# Reading the interface of a minibinder against a DjlA domain protein

The target is the co-chaperone DjlA N-terminal domain-containing protein from Candidatus Moduliflexota, possibly just one domain of it.

Target sequence: MKTPYSYLELAYLSMQIFANDGKVDMEELNKLLGIALRDNQIDEDEKKILQNIFAQVRQNEVNETVWERIHEIRKKYQF

Starting binder, our first reference: SSLSKLSSKEKKRYRKKIKKIRKKLSKIISDTSKLLKEEPEHFPDLEELKRIIKSASDEFFKENRILRKIKDILNQ

Here is the predicted structure of the unmutated complex.
């Protein structure tokens, strides 16, 4: 079971990433996913946060592996 | 539209807008960080906490989209 602090942690980290030039690297992505998938599920509130993050990622601003991982996650969890 | 050359005055105006938006984003992050550091007694109501976080997140990403558009104008 997730606590409200997982949602807060995810929101705060997403803001920090985009305030720091908006270029997501693999370490940052793994940290986001580690919080969101703590119980092997992404709840609806966390999906909305991740949707906001992923919608603002530009293919030419991240490496290919990060881009592919983001699309893999979106497909797997249906968002 | 040509974005390759902007006048010095136009670039200065956009950089001022960037500064204002970045201050607003920093404020949102700072406020959110304080919530993360506060003890649970300040937010005993889970639904109130979620509403505050959602509002902050919505505002942050709204302003961030504006910032990204301005950066695109400046950098092409």
């Amino acid at each position: 079971m997730k606590t409200p602090y997982s949602y807060l942690e995810l929101a705060y980290l997403s803001m920090q990433i985009f305030a720091n030039d908006g270029k997501v690297d693999m370490e940052e992505l793994n940290k986001l996913l580690g919080i969101a998938l703590r119980d092997n599920q992404i709840d609806e509130d966390e999906k909305k946060i991740l949707q906001n993050i992923f919608a603002q990622v530009r293919q030419n601003e991240v490496n290919e592996t990060v881009w592919e991982r983001i699309h893999e996650i979106r497909k797997k969890y249906q968002f | 539209s040509s974005l390759s050359k902007l006048s010095s005055k136009e670039k200065k105006r956009y950089r001022k807008k960037i500064k204002k938006i970045r201050k607003k984003l920093s404020k949102i992050i700072s406020d959110t960080s304080k919530l993360l550091k506060e003890e649970p007694e300040h937010f005993p109501d889970l639904e109130e906490l979620k509403r505050i976080i959602k509002s902050a997140s919505d505002e942050f990403f709204k302003e961030n989209r504006i910032l990204r558009k301005i950066k695109d104008i400046l950098n092409q």

Every structure and outcome here is a computed prediction, and none has been measured.

## Contacts along the binder's helices

What happens if we change R to F at position 22, which grazes target A19, and F to Y at position 60, which rests on target M15 and F18? The mutant ranks far worse and cannot be placed reliably on the target. Burying tyrosine's hydroxyl among nonpolar groups may be costly, though either edit could be responsible.

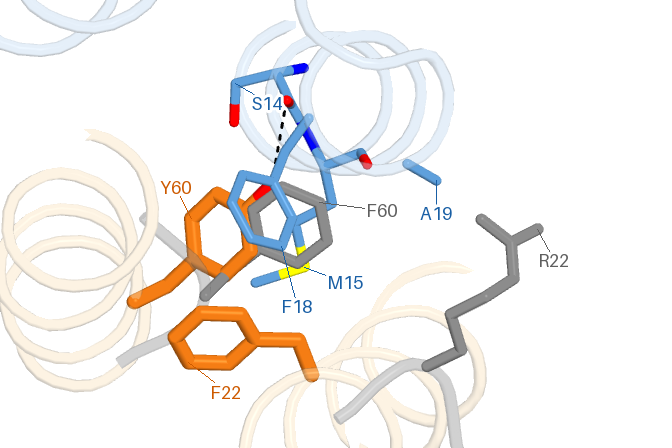
F to Y at position 60 and R to F at position 22, with old side chains gray, new ones orange, and target S14, M15, F18 and A19 blue. These views use one predicted model apiece and draw its polar contacts as dashes; only those that persist from model to model count as bonds in the text.

Binder I28 also lies against target M15, so what comes of I to F at position 28? This edit alone ranks far worse, leaving the binding mode uncertain. A rigid ring probably needs more room than this spot offers.

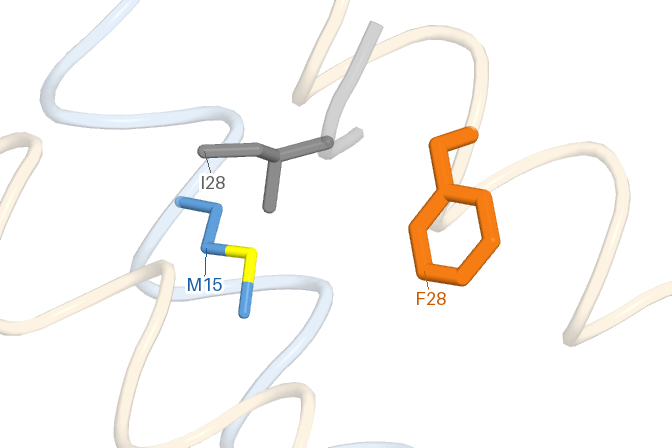
I to F at position 28 beside target M15, with the mutant laid onto the reference pose.

How about F to L at position 60, over target M15 and F18, with R to N at position 68? Binder R68 hydrogen-bonds to the target's Q56 backbone, pairs with its E61 and lies against its like-charged R58. The result ranks far worse, with no dependable pose. Both replacements are smaller and may fall short of their partners.

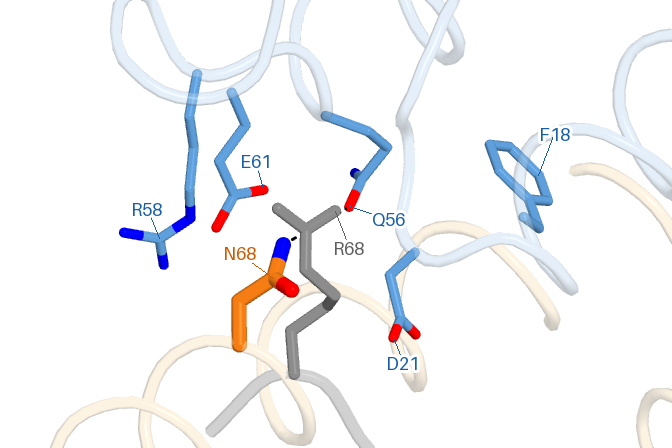
R to N at position 68, with target Q56, R58 and E61.

Binder N64 hydrogen-bonds to target Q56. What if N to Q at position 64 accompanies R to F at position 22, beside target A19? This mutant ranks far worse, and its placement is unclear. Glutamine's extra carbon could misalign the amide, but the edit at position 22 clouds that inference.

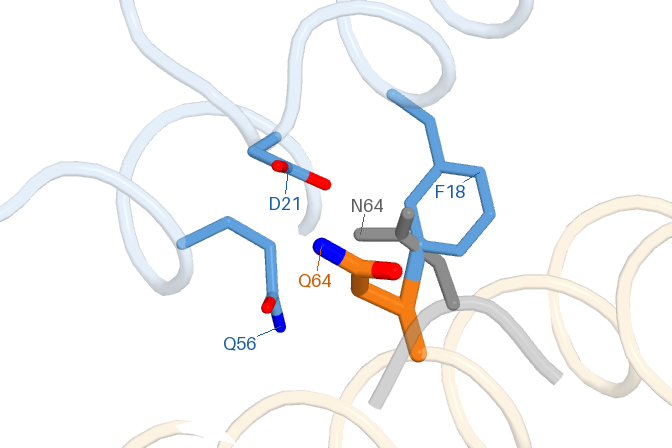
N to Q at position 64, with target F18, D21 and Q56.

What would you expect from S to A at position 33, against target Y12, plus I to Y at position 53, against target Y7 and L8? Together they rank worse, without a trustworthy pose. Crowding by tyrosine is plausible, as is a cost from losing serine's hydroxyl.

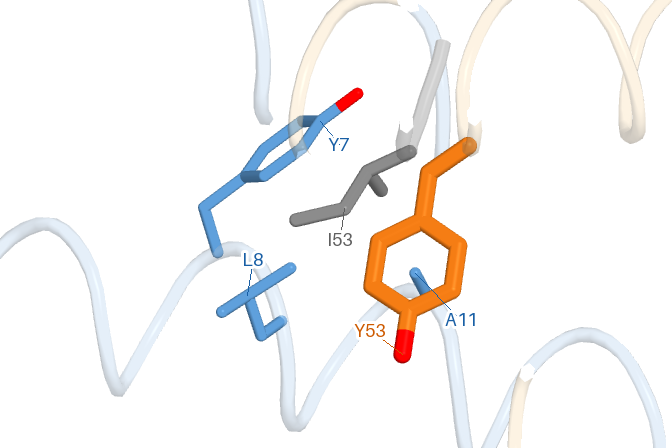
I to Y at position 53, with target Y7, L8 and A11.

Binder P40, in a loop, brushes target Y5, while F60 covers target M15 and F18. Where do P to G at position 40 and F to G at position 60 lead? The mutant ranks worse. It adopts a different pose in which neither glycine keeps a steady contact, so it says little about how glycine would fit the original arrangement.

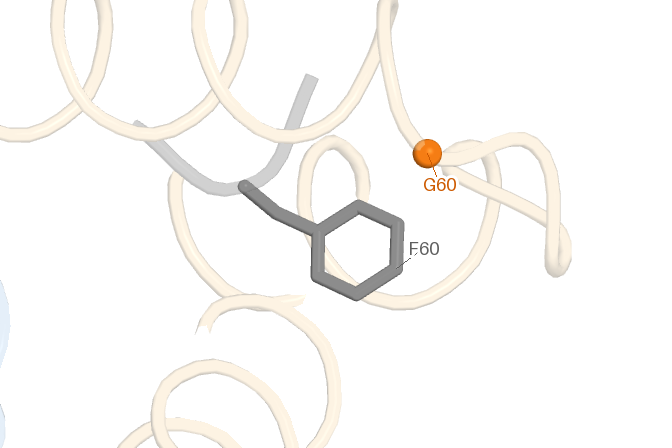
F to G at position 60, with the reference binder laid onto the new pose.

Suppose we change L to Y at position 36, which touches target L8, E9 and Y12, and R to D at position 68, which meets target Q56, R58 and E61. How does that compare? It ranks far worse, and no convincing complex emerges. Aspartate might repel target E61, and tyrosine might overfill the leucine's space.

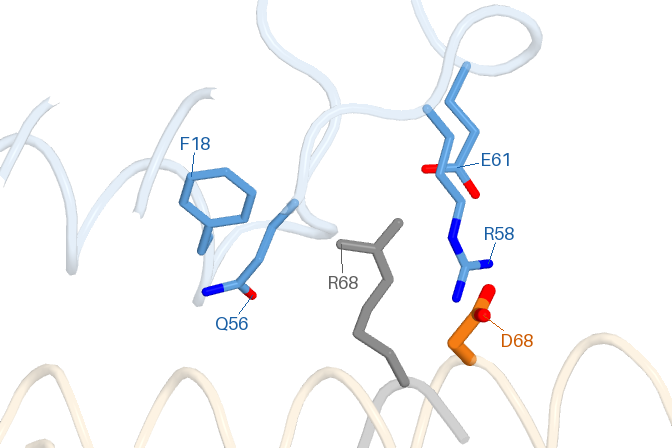
R to D at position 68 near target Q56, R58 and E61, with the mutant laid onto the reference pose.

What about R to K at position 68, the partner of target E61, together with L to H at position 46, which sits on target P4? The pair ranks far worse, with its docking unresolved. Lysine keeps the charge but may miss arginine's hydrogen-bonding geometry, or histidine may be too polar for the proline contact.

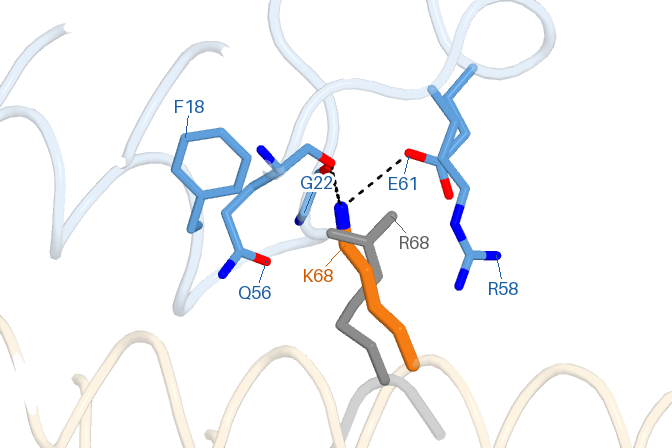
R to K at position 68, with target Q56, R58 and E61.

## Binder position 61 and the surrounding face

Binder F61 nestles among target S14, F18, N52 and Q56. What does F to W at position 61 do? The mutant ranks far better and becomes the reference. Tryptophan keeps those neighbors and also reaches target I53, suggesting that its larger ring fills the site more completely. Elsewhere, binder T32 meets target M15, binder S33 hydrogen-bonds to target Y12, and binder K54 settles against target D45, while binder I53 leaves target Y7.

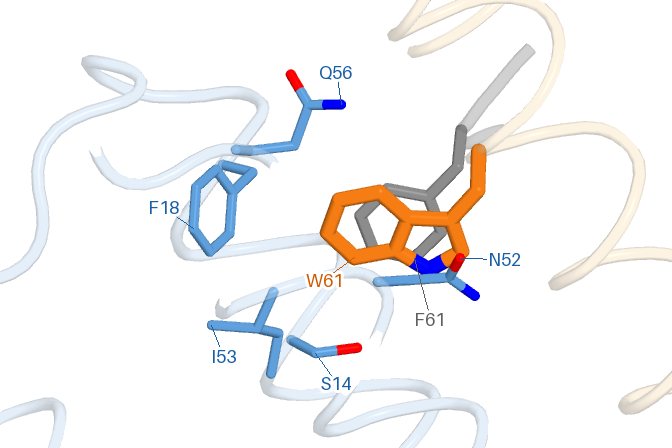
F to W at position 61, among target S14, F18, N52, I53 and Q56.

In this reference, binder L36 leans on target L8 and Y12. How does L to E at position 36 fare? It ranks far worse. Glutamate retains target L8 but loses Y12, and other losses include binder S33's hydrogen bond and binder L49's contact with target L8. A carboxylate is costly to pull out of water, which probably makes it a poor match for this greasy patch.

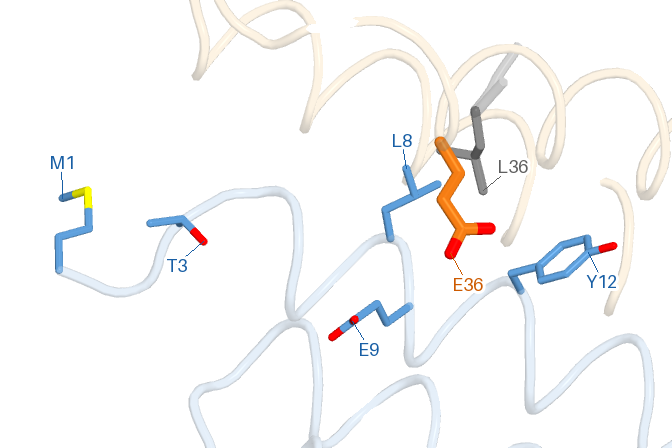
L to E at position 36, with target L8, E9 and Y12.

Binder D58 forms a salt bridge with target K48, as binder R68 does with target E61. What follows from D to W at position 58 and R to Q at position 68? The mutant ranks far worse and has no reliable placement. Both edits remove a charge, so lost ion pairing is a reasonable guess.

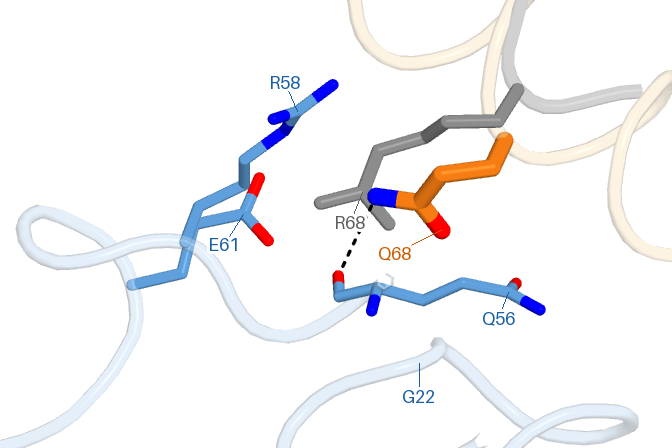
R to Q at position 68, with target Q56, R58 and E61.

And K to L at position 54, with R to L at position 65? Binder K54 lies along target Y7 and pairs with target D45, whereas R65 only skims target N52 and Q56. This combination ranks far worse, its pose in doubt. Leucine can offer these polar partners neither charge nor side-chain hydrogen bonds, which may explain the drop.

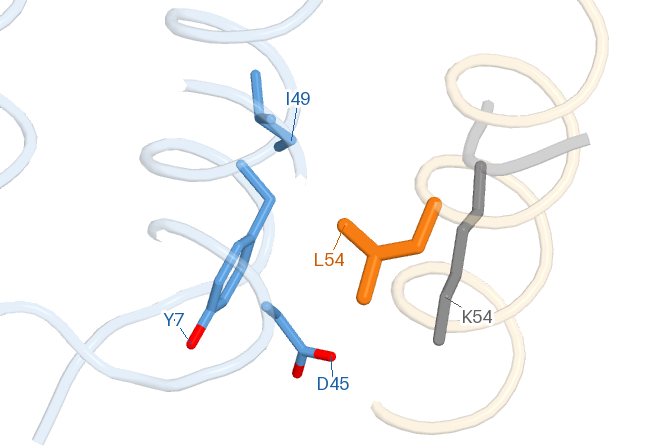
K to L at position 54, with target Y7, D45 and I49.

## Around the target's A19 and N20

Binder S26 has no lasting contact, and I29 touches target M15. What do S to R at position 26 and I to T at position 29 bring? The mutant ranks better, and both edits enter the reference. R26 reaches target A19, T29 touches target M15 and Q16, and binder R22 gains a hydrogen bond to the target's N20 backbone. Longer reach and added polarity may suit this edge, although neither edit is tested alone.

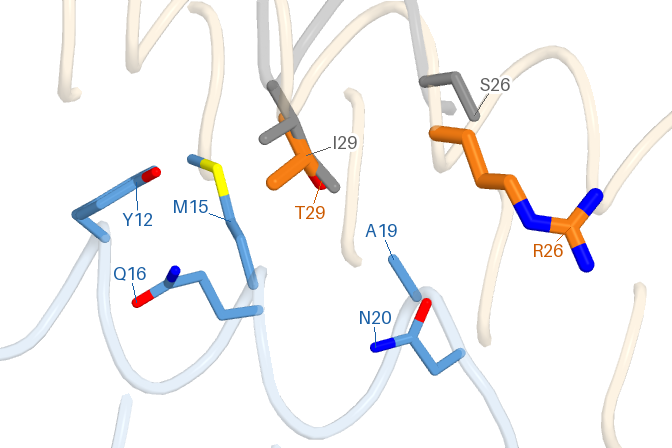
I to T at position 29 and S to R at position 26, with target M15, Q16, A19 and N20.

With binder R22 now bonded to target N20, and binder R65 to target N52, what of R to N at position 22 plus R to M at position 65? They rank far worse. N22 holds no steady contact and M65 merely brushes target Q56, while binder T29 slips off target M15 and S33 loses its bond to target Y12. The arginines' missing hydrogen bonds are a likely cause, in unknown shares.

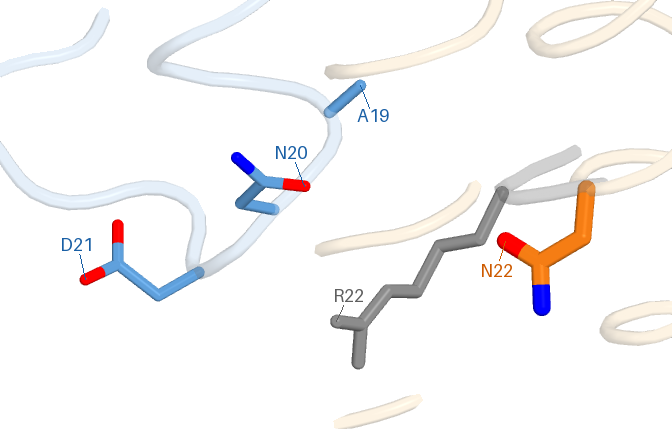
R to N at position 22, with target A19, N20 and D21.

Binder F60 now spans target M15, F18 and A19. What does F to L at position 60 do by itself? The mutant ranks far worse, and the prediction settles on no clear pose. Since leucine is also hydrophobic, the ring's size and flat shape seem to matter.

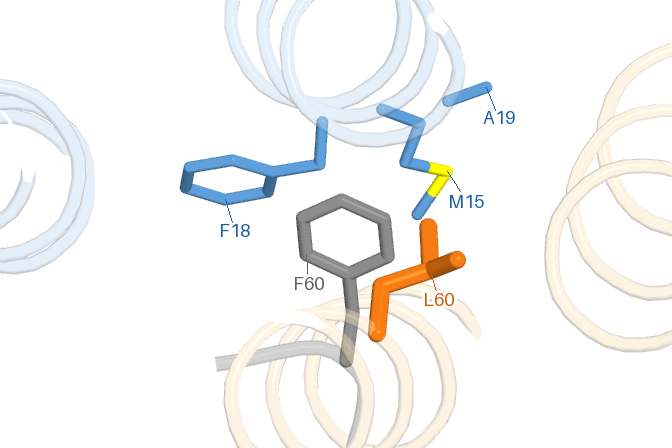
F to L at position 60, with target M15, F18 and A19.

Neither E47 nor L67 of the binder consistently touches the target. What happens with E to F at position 47 and L to R at position 67? This mutant ranks better and takes over as the reference. F47 lies on target M1 and P4, while R67 touches target D21 and hydrogen-bonds to the backbone of target F18, A19 and N20. Binder R26 also gains a bond to target N20. Arginine plausibly suits the carbonyls exposed where the target's helix ends, but F47 may share the credit.

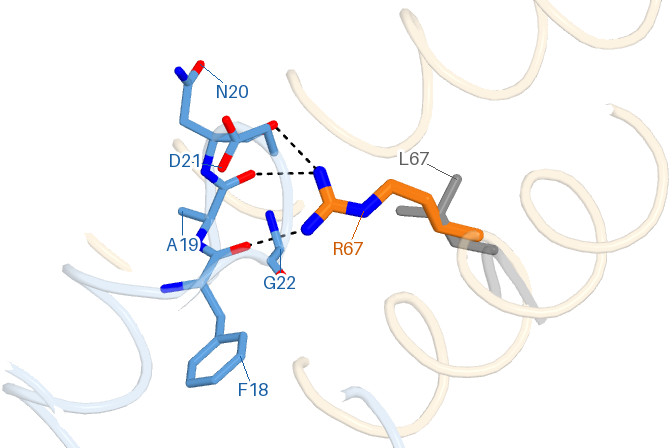
L to R at position 67, with target F18, A19, N20 and D21.

## Beside the target's Y12 and F18

How would you call K to R at position 12, which has no stable contact, with T to V at position 32, which touches target Y12 and M15? The ranking is about the same, so the reference stays. R12 finds no partner and V32 keeps threonine's neighbors, though binder I28 loses target M15. Shape may count for more than the hydroxyl at position 32.

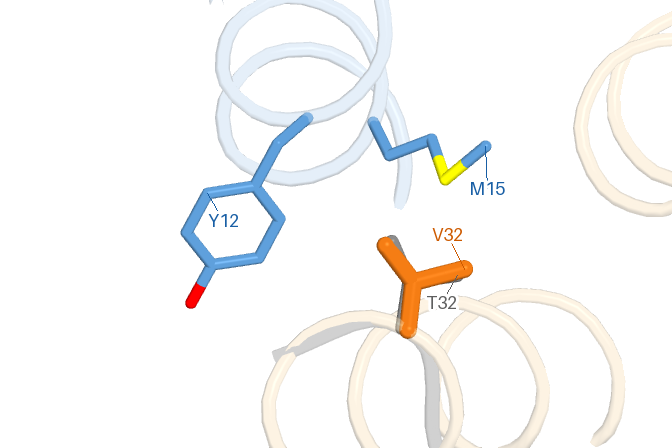
T to V at position 32, with target Y12 and M15.

Binder S33 touches and hydrogen-bonds to target Y12, while loop residue F43 has no regular partner. What results from S to G at position 33 and F to G at position 43? The mutant ranks roughly level and is not kept. G33 hardly reaches target Y12, G43 remains unengaged, and binder F47 leaves target M1 and P4. Those contacts appear dispensable here.

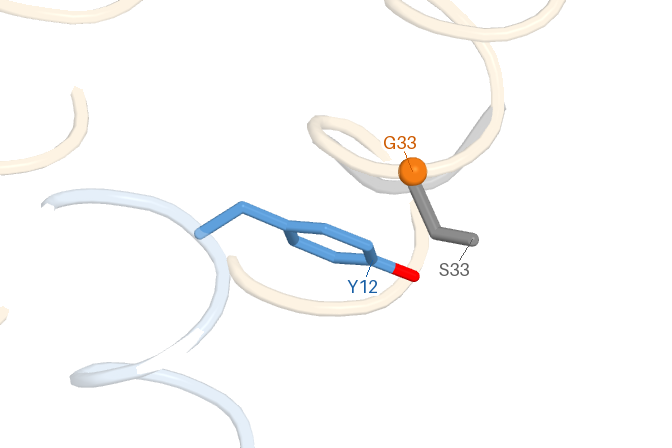
S to G at position 33, beside target Y12.

What if we change F to L at position 47, on target M1 and P4, and W to F at position 61, among target F18, N52, I53 and Q56? The mutant ranks worse. L47 makes no persistent contact, and F61 touches target S14 but no longer target I53. The earlier single edit at position 61 points to the smaller ring as a cause, though position 47 may contribute.

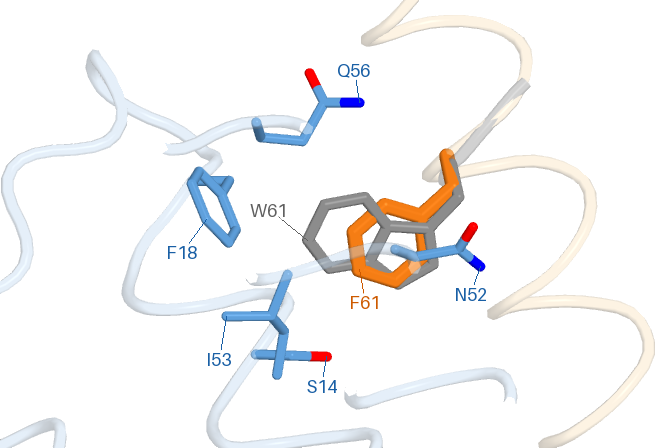
W to F at position 61, among target S14, F18, N52, I53 and Q56.

## The interface as a whole

The best design ranks far better than the start and has a confidently predicted interface. It carries S to R at position 26, I to T at position 29, E to F at position 47, F to W at position 61 and L to R at position 67.

Final binder: SSLSKLSSKEKKRYRKKIKKIRKKLRKITSDTSKLLKEEPEHFPDLFELKRIIKSASDEFWKENRIRRKIKDILNQ

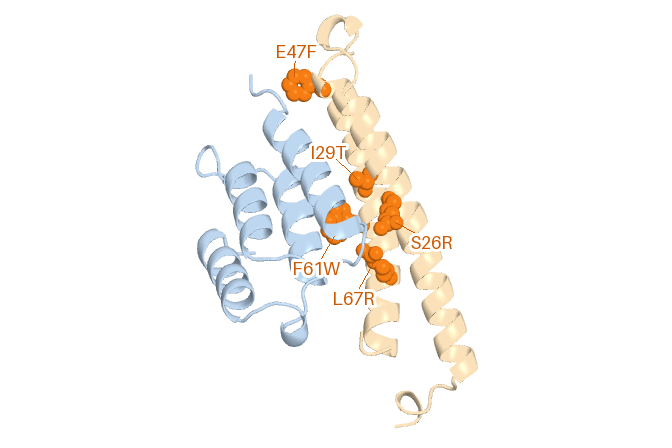
The final complex, with the target pale blue, the binder pale orange and side chains that differ from the start as orange spheres.

So what does this target want? The predictions favor aromatic side chains around target F18, with phenylalanine at binder position 60 and tryptophan at 61. They also favor aliphatic ones on the first helix, with isoleucine at 28 against target M15 and leucine at 36 against target L8 and Y12. Single edits support each of these choices.

Around that core, the evidence comes from paired edits and is less certain. It favors arginines at binder positions 22, 26 and 67 near target A19 and N20, threonine at 29, and perhaps phenylalanine at 47. It also favors keeping binder K54, D58 and R68 opposite target D45, K48 and E61, and binder N64 and R65 as hydrogen-bond partners for target Q56 and N52.

Binder positions 12, 32, 33 and 43 tolerate the replacements tried. For better predicted binding, avoid a bulky ring at 28, a negative charge at 36, smaller side chains at 60 or 61, and probably the loss of the charged contacts around the rim.